Biochemist: A protein surface that mixes charged side chains with hydrophobic patches is awkward to bind: a partner has to cover the greasy parts while making up for the water it strips from the polar ones. Here that surface belongs to IscR, a bacterial helix-turn-helix transcriptional regulator, and the binder is a nanobody.

The target sequence is: MNVSTKGRYALRALTHLAESFLKNDNKPVSIKHISERENISNRYLENIFVTLRKASIIKSIKGEKGGFMLAKPPKDISVYDVLEAVEKGVSPSKCVMNVKMCGNAQKCGIRKVWVGLDKVISGYLKQTKLSEVAENHTPQK

The starting nanobody is: QVQLQESGGGLVQPGGSLRLSCAASGSISSIKIMGWYRQPPGKQREWVATISREGYTNYADSVKGRFAISRDNAKNTVYLQMNDLKPEDTAVYYCNAYSPKYDSWGQGTQVTVSS

Predicted structure:
Amino acid sequence: MNVSTKGRYALRALTHLAESFLKNDNKPVSIKHISERENISNRYLENIFVTLRKASIIKSIKGEKGGFMLAKPPKDISVYDVLEAVEKGVSPSKCVMNVKMCGNAQKCGIRKVWVGLDKVISGYLKQTKLSEVAENHTPQK
Amino acid sequence: QVQLQESGGGLVQPGGSLRLSCAASGSISSIKIMGWYRQPPGKQREWVATISREGYTNYADSVKGRFAISRDNAKNTVYLQMNDLKPEDTAVYYCNAYSPKYDSWGQGTQVTVSS
């Protein structure tokens, strides 16, 4: 299983939107603000936010007070949802995703191990909500 | 544990109004967000509105400007004022209370908007 820089950066960026949702009247948050706070380039965040918007995780607000906000409550956004949006699958092995890549020996015992691990990982990520991540993301504590 | 009791549902004509109530009891001190969700016939449950412990409100785009969520802290009750109701608003409405440790739901109240 591999969580890319894109997945890690997406989660860090989304904590700012979740904090705004919960504690700052859901005011839109600019990419510039996030870039400065998380030390992630503007261009990289723009790319991430395109995919997050296409997945209906965030929405954009135009105008002088514009920026980005969550499209739904952070309790309804799992870490799984974020990683699926910005990554090409969250699986411990390509064998779990495509049975033809496993061969005969892996159909029986070894594939069962990877399927079982994928189920555990997916379950954990699906039940871990952005609201929990944002609450625990306090650098000064 | 948090128990939630919804009330105020019913049958209403298009353009009409209803006010839903949700009384919370039990271990309510840890609640961070309360809100309303709805499940239209044959569809998945969808978010409608939330109110944070600090009183900040958020709405789904489909109801913004027509619905208003509010809270009475003395009664531990959350309200959903639904105005300008449309047939598309027909659903079972569920109250929700969230904390990091649990996600509690009421049993739901039916809202039917039909001529």

Where do the two meet?

Structural biologist: Every structure and binding change here is computed, not measured. Numbering runs sequentially along each chain, with no antibody scheme. In the nanobody's framework, Tyr37 hydrogen-bonds to target Asp76, and Trp47 lies against target Lys72 and Pro73. Among its binding loops, CDR2 rests Thr50 on that same proline. CDR3 surrounds target Lys75 with a hydrogen bond from Asn96, packing from Tyr98 and a salt bridge from Asp103.

Biochemist: Call the best design so far the reference, with each variant built from it. Do Thr50→Asn and Tyr56→Ser in CDR2, with Tyr98→Asp in CDR3, undermine what the reference does well?

Structural biologist: Yes, the prediction is that they undermine it badly, and no reliable complex emerges. In the reference, Thr50 and Tyr98 cover target Pro73 and Lys75, while Tyr56 grazes target Asp25. The substitutions remove nonpolar surface, which may outweigh any attraction between the new aspartate and the lysine, but I can't separate their effects.

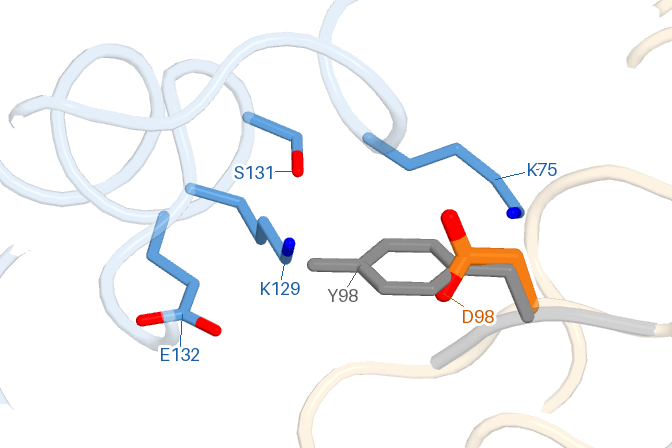
Tyr98→Asp, overlaid on the earlier pose near target Lys75, Lys129 and Glu132, with the old side chain gray, the new one orange and target residues blue. Throughout, dashed lines are the polar contacts of just the one model drawn; the text follows the consensus of the predictions, so the two can differ.

Biochemist: How does the variant with Tyr56→Asp and Asn58→Gln, both in CDR2, stack up against the reference?

Structural biologist: Far behind it in predicted binding. Binder Tyr56 and Asn58 only brush target Asp25 and Asn26, respectively, yet the variant has no dependable placement. A carboxylate near Asp25 could be repelled, or the longer glutamine may fit poorly.

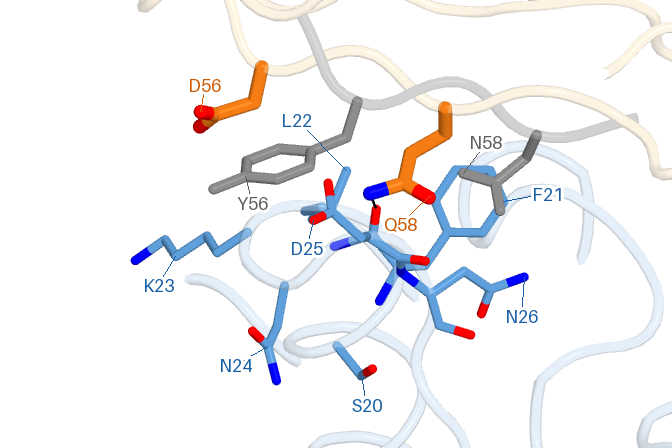
Tyr56→Asp and Asn58→Gln beside the target stretch from Ser20 to Asn26.

Biochemist: Are Tyr56→Arg in CDR2 and Ser99→Gly in CDR3 harmful or helpful to the complex?

Structural biologist: Helpful, as modelled, and both enter the reference. Where the tyrosine hardly reaches the target, Arg56 hydrogen-bonds to the backbone of target Asp25 and lies along Asn26, Lys27, Pro28 and Met69. Gly99 lightly touches target Leu22, where serine has no consistent contact, and binder Tyr98 picks up target Pro74. Arginine's reach and hydrogen-bonding tip plausibly suit this target loop, though the glycine may also contribute.

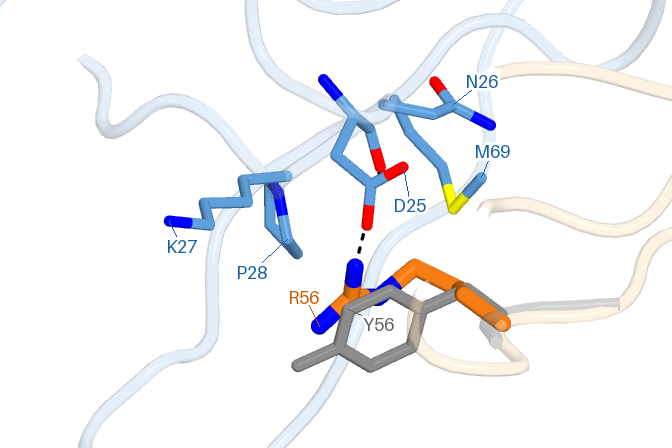
Tyr56→Arg, with the old binder overlaid on the new pose, among target Asp25, Asn26, Lys27, Pro28 and Met69.

Biochemist: Describe how the variant with Ile33→Ala in CDR1 and Glu54→Gln in CDR2 binds.

Structural biologist: It is predicted to bind more weakly than the reference. Ile33 spans target Phe21 and Asp25, whereas alanine reaches only Phe21. Gln54 keeps the backbone hydrogen bond to Asp25 and removes a close approach of negative charges. Elsewhere, binder Thr50 gains target Phe21, but Arg56 loses target Pro28 and Pro100 loses target Leu22. The lost packing may cost more than the charge relief returns.

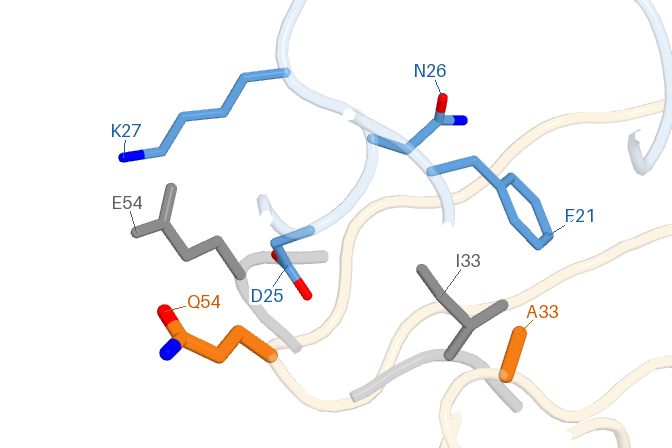
Ile33→Ala and Glu54→Gln with target Phe21, Asp25, Asn26 and Lys27.

Biochemist: What is the expected affinity change for Tyr98→Gln in CDR3?

Structural biologist: A predicted increase, so Gln98 is carried forward. The tyrosine contacts target Phe21, Leu22, Pro74 and Lys75. Glutamine keeps just Phe21 and Lys75, while binder Thr50 now also meets Phe21. A slimmer, flexible side chain may let the surfaces settle together better, even though it touches less itself.

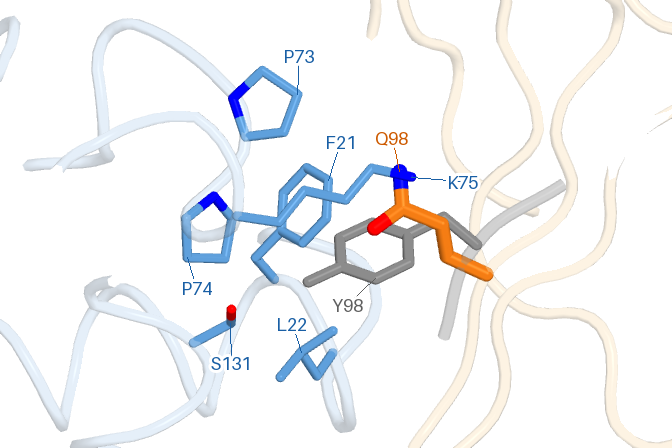
Tyr98→Gln among target Phe21, Leu22, Pro74 and Lys75.

Biochemist: Do Ser52→Arg, Arg53→Trp and Asn58→Tyr, all in CDR2, undermine the reference's hold on the target?

Structural biologist: Yes, severely, according to the prediction, which finds no convincing arrangement. In the reference, Ser52 sits against target Asp25 and the Arg53 backbone bonds to it, while Asn58 hydrogen-bonds to target Lys59 and the backbone of Ala71. Each substitution adds bulk, so crowding of these polar contacts is a reasonable guess.

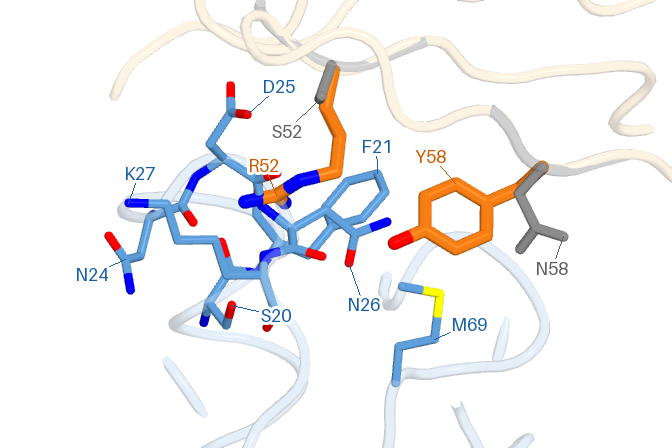
Ser52→Arg and Asn58→Tyr, overlaid on the earlier pose near target Phe21, Asp25, Asn26 and Met69.

Biochemist: How does Ser52→Gly alone stack up?

Structural biologist: Behind the reference in computed binding. Without the serine side chain, position 52 only skims target Asp25. Binder Asn58 loses its bond to the target Ala71 backbone and Pro100 loses target Lys23, although Arg56 gains target Asn26. Glycine probably leaves a gap, and it may loosen the loop.

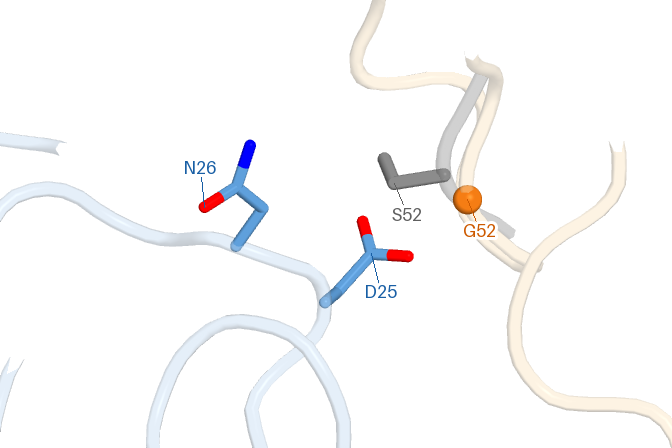
Ser52→Gly beside target Asp25 and Asn26.

Biochemist: Is Arg56→Ile in CDR2, together with Pro100→Val and Tyr102→Ser in CDR3, harmful or helpful?

Structural biologist: Helpful, by prediction, and all three join the reference. Ile56 keeps target Lys27 but gives up the arginine's contacts with Pro28 and Met69. Pro100 rests on target Leu22 and Lys23, whereas valine merely brushes those and Glu135. Neither residue at 102 makes steady contact.

Elsewhere, binder Lys32 gains packing on target Leu22, and the backbone of binder Tyr59 bonds to target Lys59. Thr50 loses target Phe21, and Asn58 loses its bond to target Ala71. The nanobody may be seating itself differently, but the contacts don't clearly explain the gain or single out a substitution.

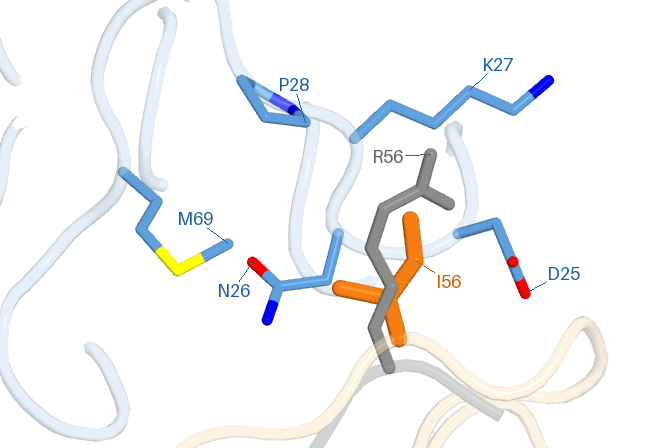
Arg56→Ile with target Asp25, Asn26, Lys27, Pro28 and Met69.

Biochemist: Describe how the Ser52→Met variant binds compared with this reference.

Structural biologist: It is predicted to bind far more weakly, with no trustworthy pose. In the current reference, Ser52 nestles against target Asp25 and hydrogen-bonds to both its backbone and its side chain. Methionine has no hydroxyl to offer and probably needs more room than there is.

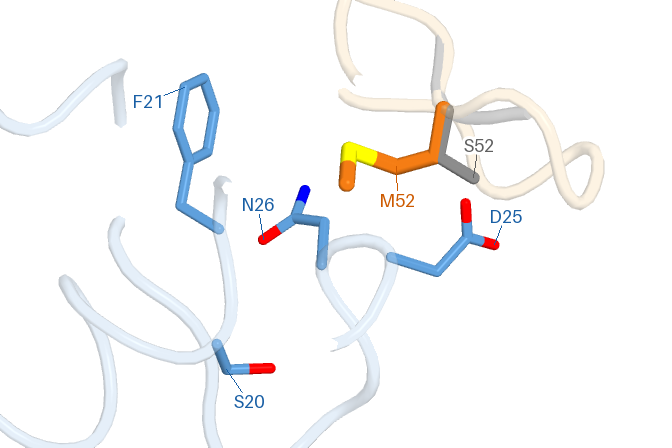
Ser52→Met, overlaid on the earlier pose near target Ser20, Phe21, Asp25 and Asn26.

Biochemist: What affinity change is expected for Ser52→Lys?

Structural biologist: A large predicted decrease, again without a well-defined complex. A positive charge next to target Asp25 sounds attractive, but lysine carries it at the end of a long chain. It likely overshoots the spot where serine makes its short-range bonds.

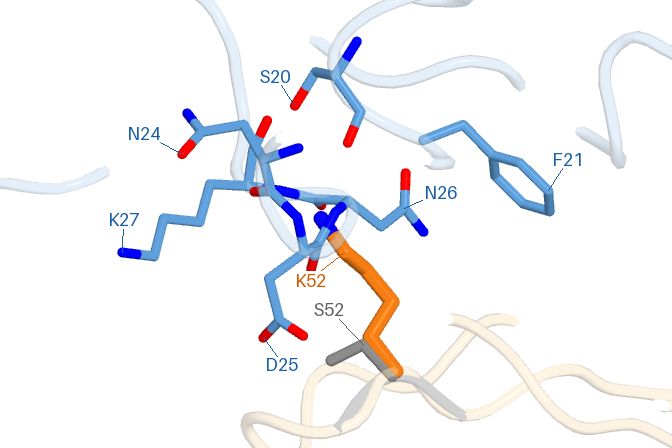
Ser52→Lys, overlaid on the earlier pose near target Phe21, Asn24, Asp25 and Lys27.

Biochemist: Does Lys32→Arg in CDR1, with Ser52→Gly and Glu54→Asn in CDR2, undermine what the reference does well?

Structural biologist: Yes, modelled binding falls sharply, and the nanobody's position becomes uncertain. In the reference, Lys32 leans on target Leu22, while Ser52 and the Glu54 backbone bond to target Asp25. Losing the serine is a suspect, since glycine alone sets back an earlier reference, but the other substitutions may add to the damage.

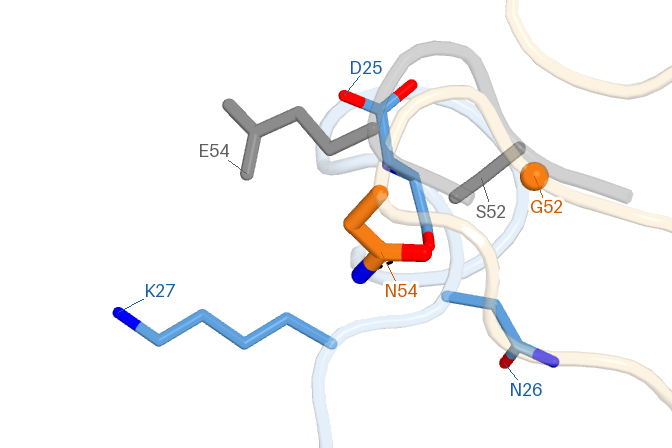
Ser52→Gly and Glu54→Asn beside target Asp25, Asn26 and Lys27.

Biochemist: How does Arg53→Gly in CDR2 with Val100→Asn in CDR3 stack up?

Structural biologist: Roughly level in predicted binding, so the reference stands. Position 53 bonds to target Asp25 through its backbone, which glycine still does. Asn100, like valine, only grazes target Leu22 and Lys23. Binder Asn58 trades packing on target Met69 for a bond to the Ala71 backbone. Neither replaced side chain appears essential.

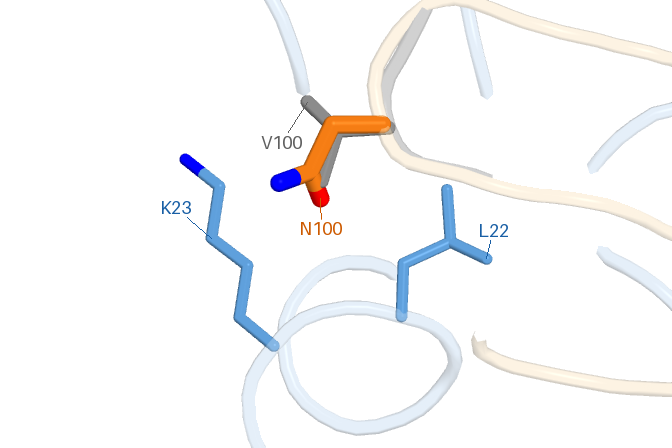
Val100→Asn near target Leu22 and Lys23.

Biochemist: Are Thr50→Ile, Ser52→Ile and Arg53→Lys, all in CDR2, harmful or helpful?

Structural biologist: Very harmful in the prediction, leaving no credible pose. In the reference, Thr50 just reaches target Phe21 and Pro73, and Arg53 uses only its backbone. I suspect the branched isoleucine at 52, which replaces a hydroxyl with hydrocarbon beside target Asp25, though this variant doesn't isolate it.

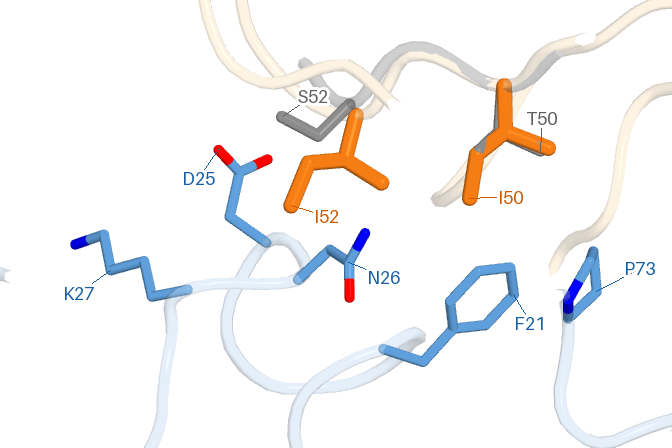
Thr50→Ile and Ser52→Ile, overlaid on the earlier pose near target Phe21, Asp25 and Pro73.

Biochemist: Describe how the variant with Ile56→Leu in CDR2 binds.

Structural biologist: More weakly than the reference, as computed. Isoleucine sits squarely against target Lys27, while leucine makes glancing contacts from Asp25 to Pro28 and with Met69. Binder Asn58 regains its bond to the target Ala71 backbone, evidently without compensating. Since the side chains are isomers, the placement of the branch probably matters.

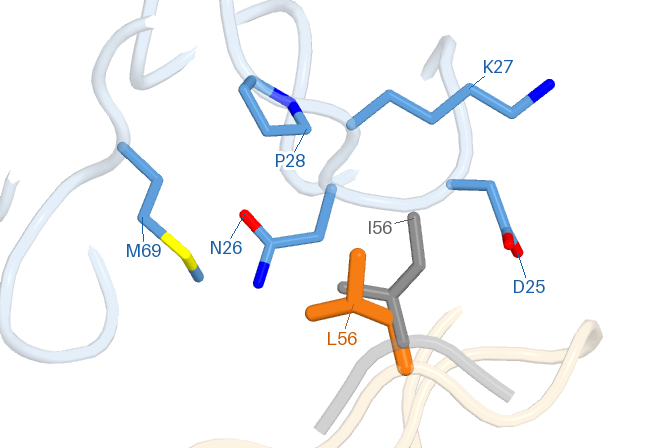
Ile56→Leu among target Asp25, Asn26, Lys27, Pro28 and Met69.

Biochemist: What is the expected affinity change for Arg53→Asn in CDR2 with Gly99→Trp in CDR3?

Structural biologist: A predicted decrease, so neither is kept. Asn53 preserves the backbone bond to target Asp25. Tryptophan, for all its size, only brushes target Leu22, as glycine does, and binder Lys101 gains contact with target Glu135. These contacts don't account for the decline.

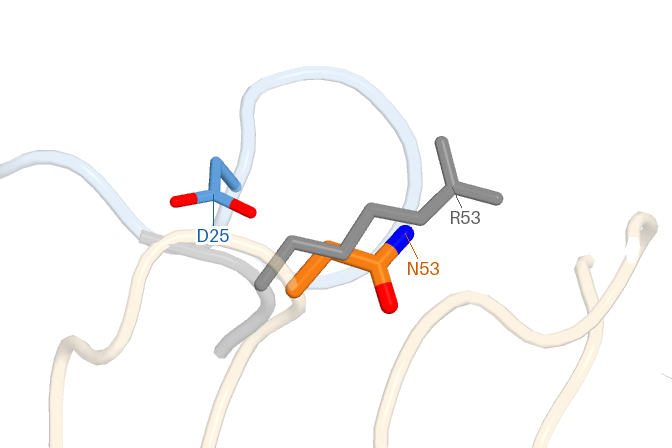
Arg53→Asn beside target Asp25.

Biochemist: Which design comes out best overall?

Structural biologist: The one carrying Tyr56→Ile, Tyr98→Gln, Ser99→Gly, Pro100→Val and Tyr102→Ser relative to the start. Its predicted binding is far better than the starting nanobody's, and its interface is modelled with confidence.

Its sequence is: QVQLQESGGGLVQPGGSLRLSCAASGSISSIKIMGWYRQPPGKQREWVATISREGITNYADSVKGRFAISRDNAKNTVYLQMNDLKPEDTAVYYCNAQGVKSDSWGQGTQVTVSS

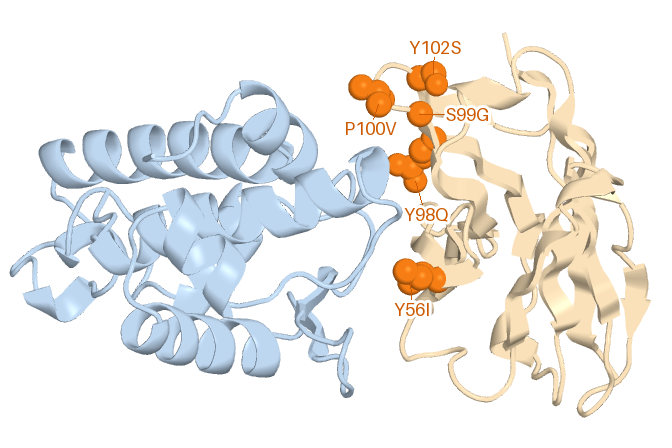
The whole final complex, with the target pale blue, the binder pale orange and side chains that differ from the start as orange spheres.

Biochemist: So what does this target want from a binder?

Structural biologist: The predictions favor a close polar fit around target Asp25, supplied by binder Ser52 and the backbones of residues 53 and 54. Position 52 seems to need serine's small size and hydroxyl: glycine does worse, and methionine and lysine do far worse. Nearby, they favor isoleucine over leucine at binder 56, against target Lys27, and glutamine over tyrosine at binder 98, against target Phe21 and Lys75.

The best model also holds target Lys75 with the amide of Asn96 and the carboxylate of Asp103. Framework aromatics cover the surrounding loop, with Tyr37 bonding to target Asp76 and Trp47 lying across Ala71 to Pro73. Binder Lys32 and Ile33 meet the hydrophobic target residues Leu22 and Phe21, respectively. Binder Asn58 and the Tyr59 backbone bond to target Lys59, and Asn58 also bonds to the target Leu70 backbone. None of these binder residues is varied alone, so their importance is inferred.

The predictions argue against adding bulk or removing the hydroxyl at position 52, and against trusting charge alone near target Asp25. They favor side chains that fit the available space and preserve the hydrogen bonds, even when a larger one would touch more of the target.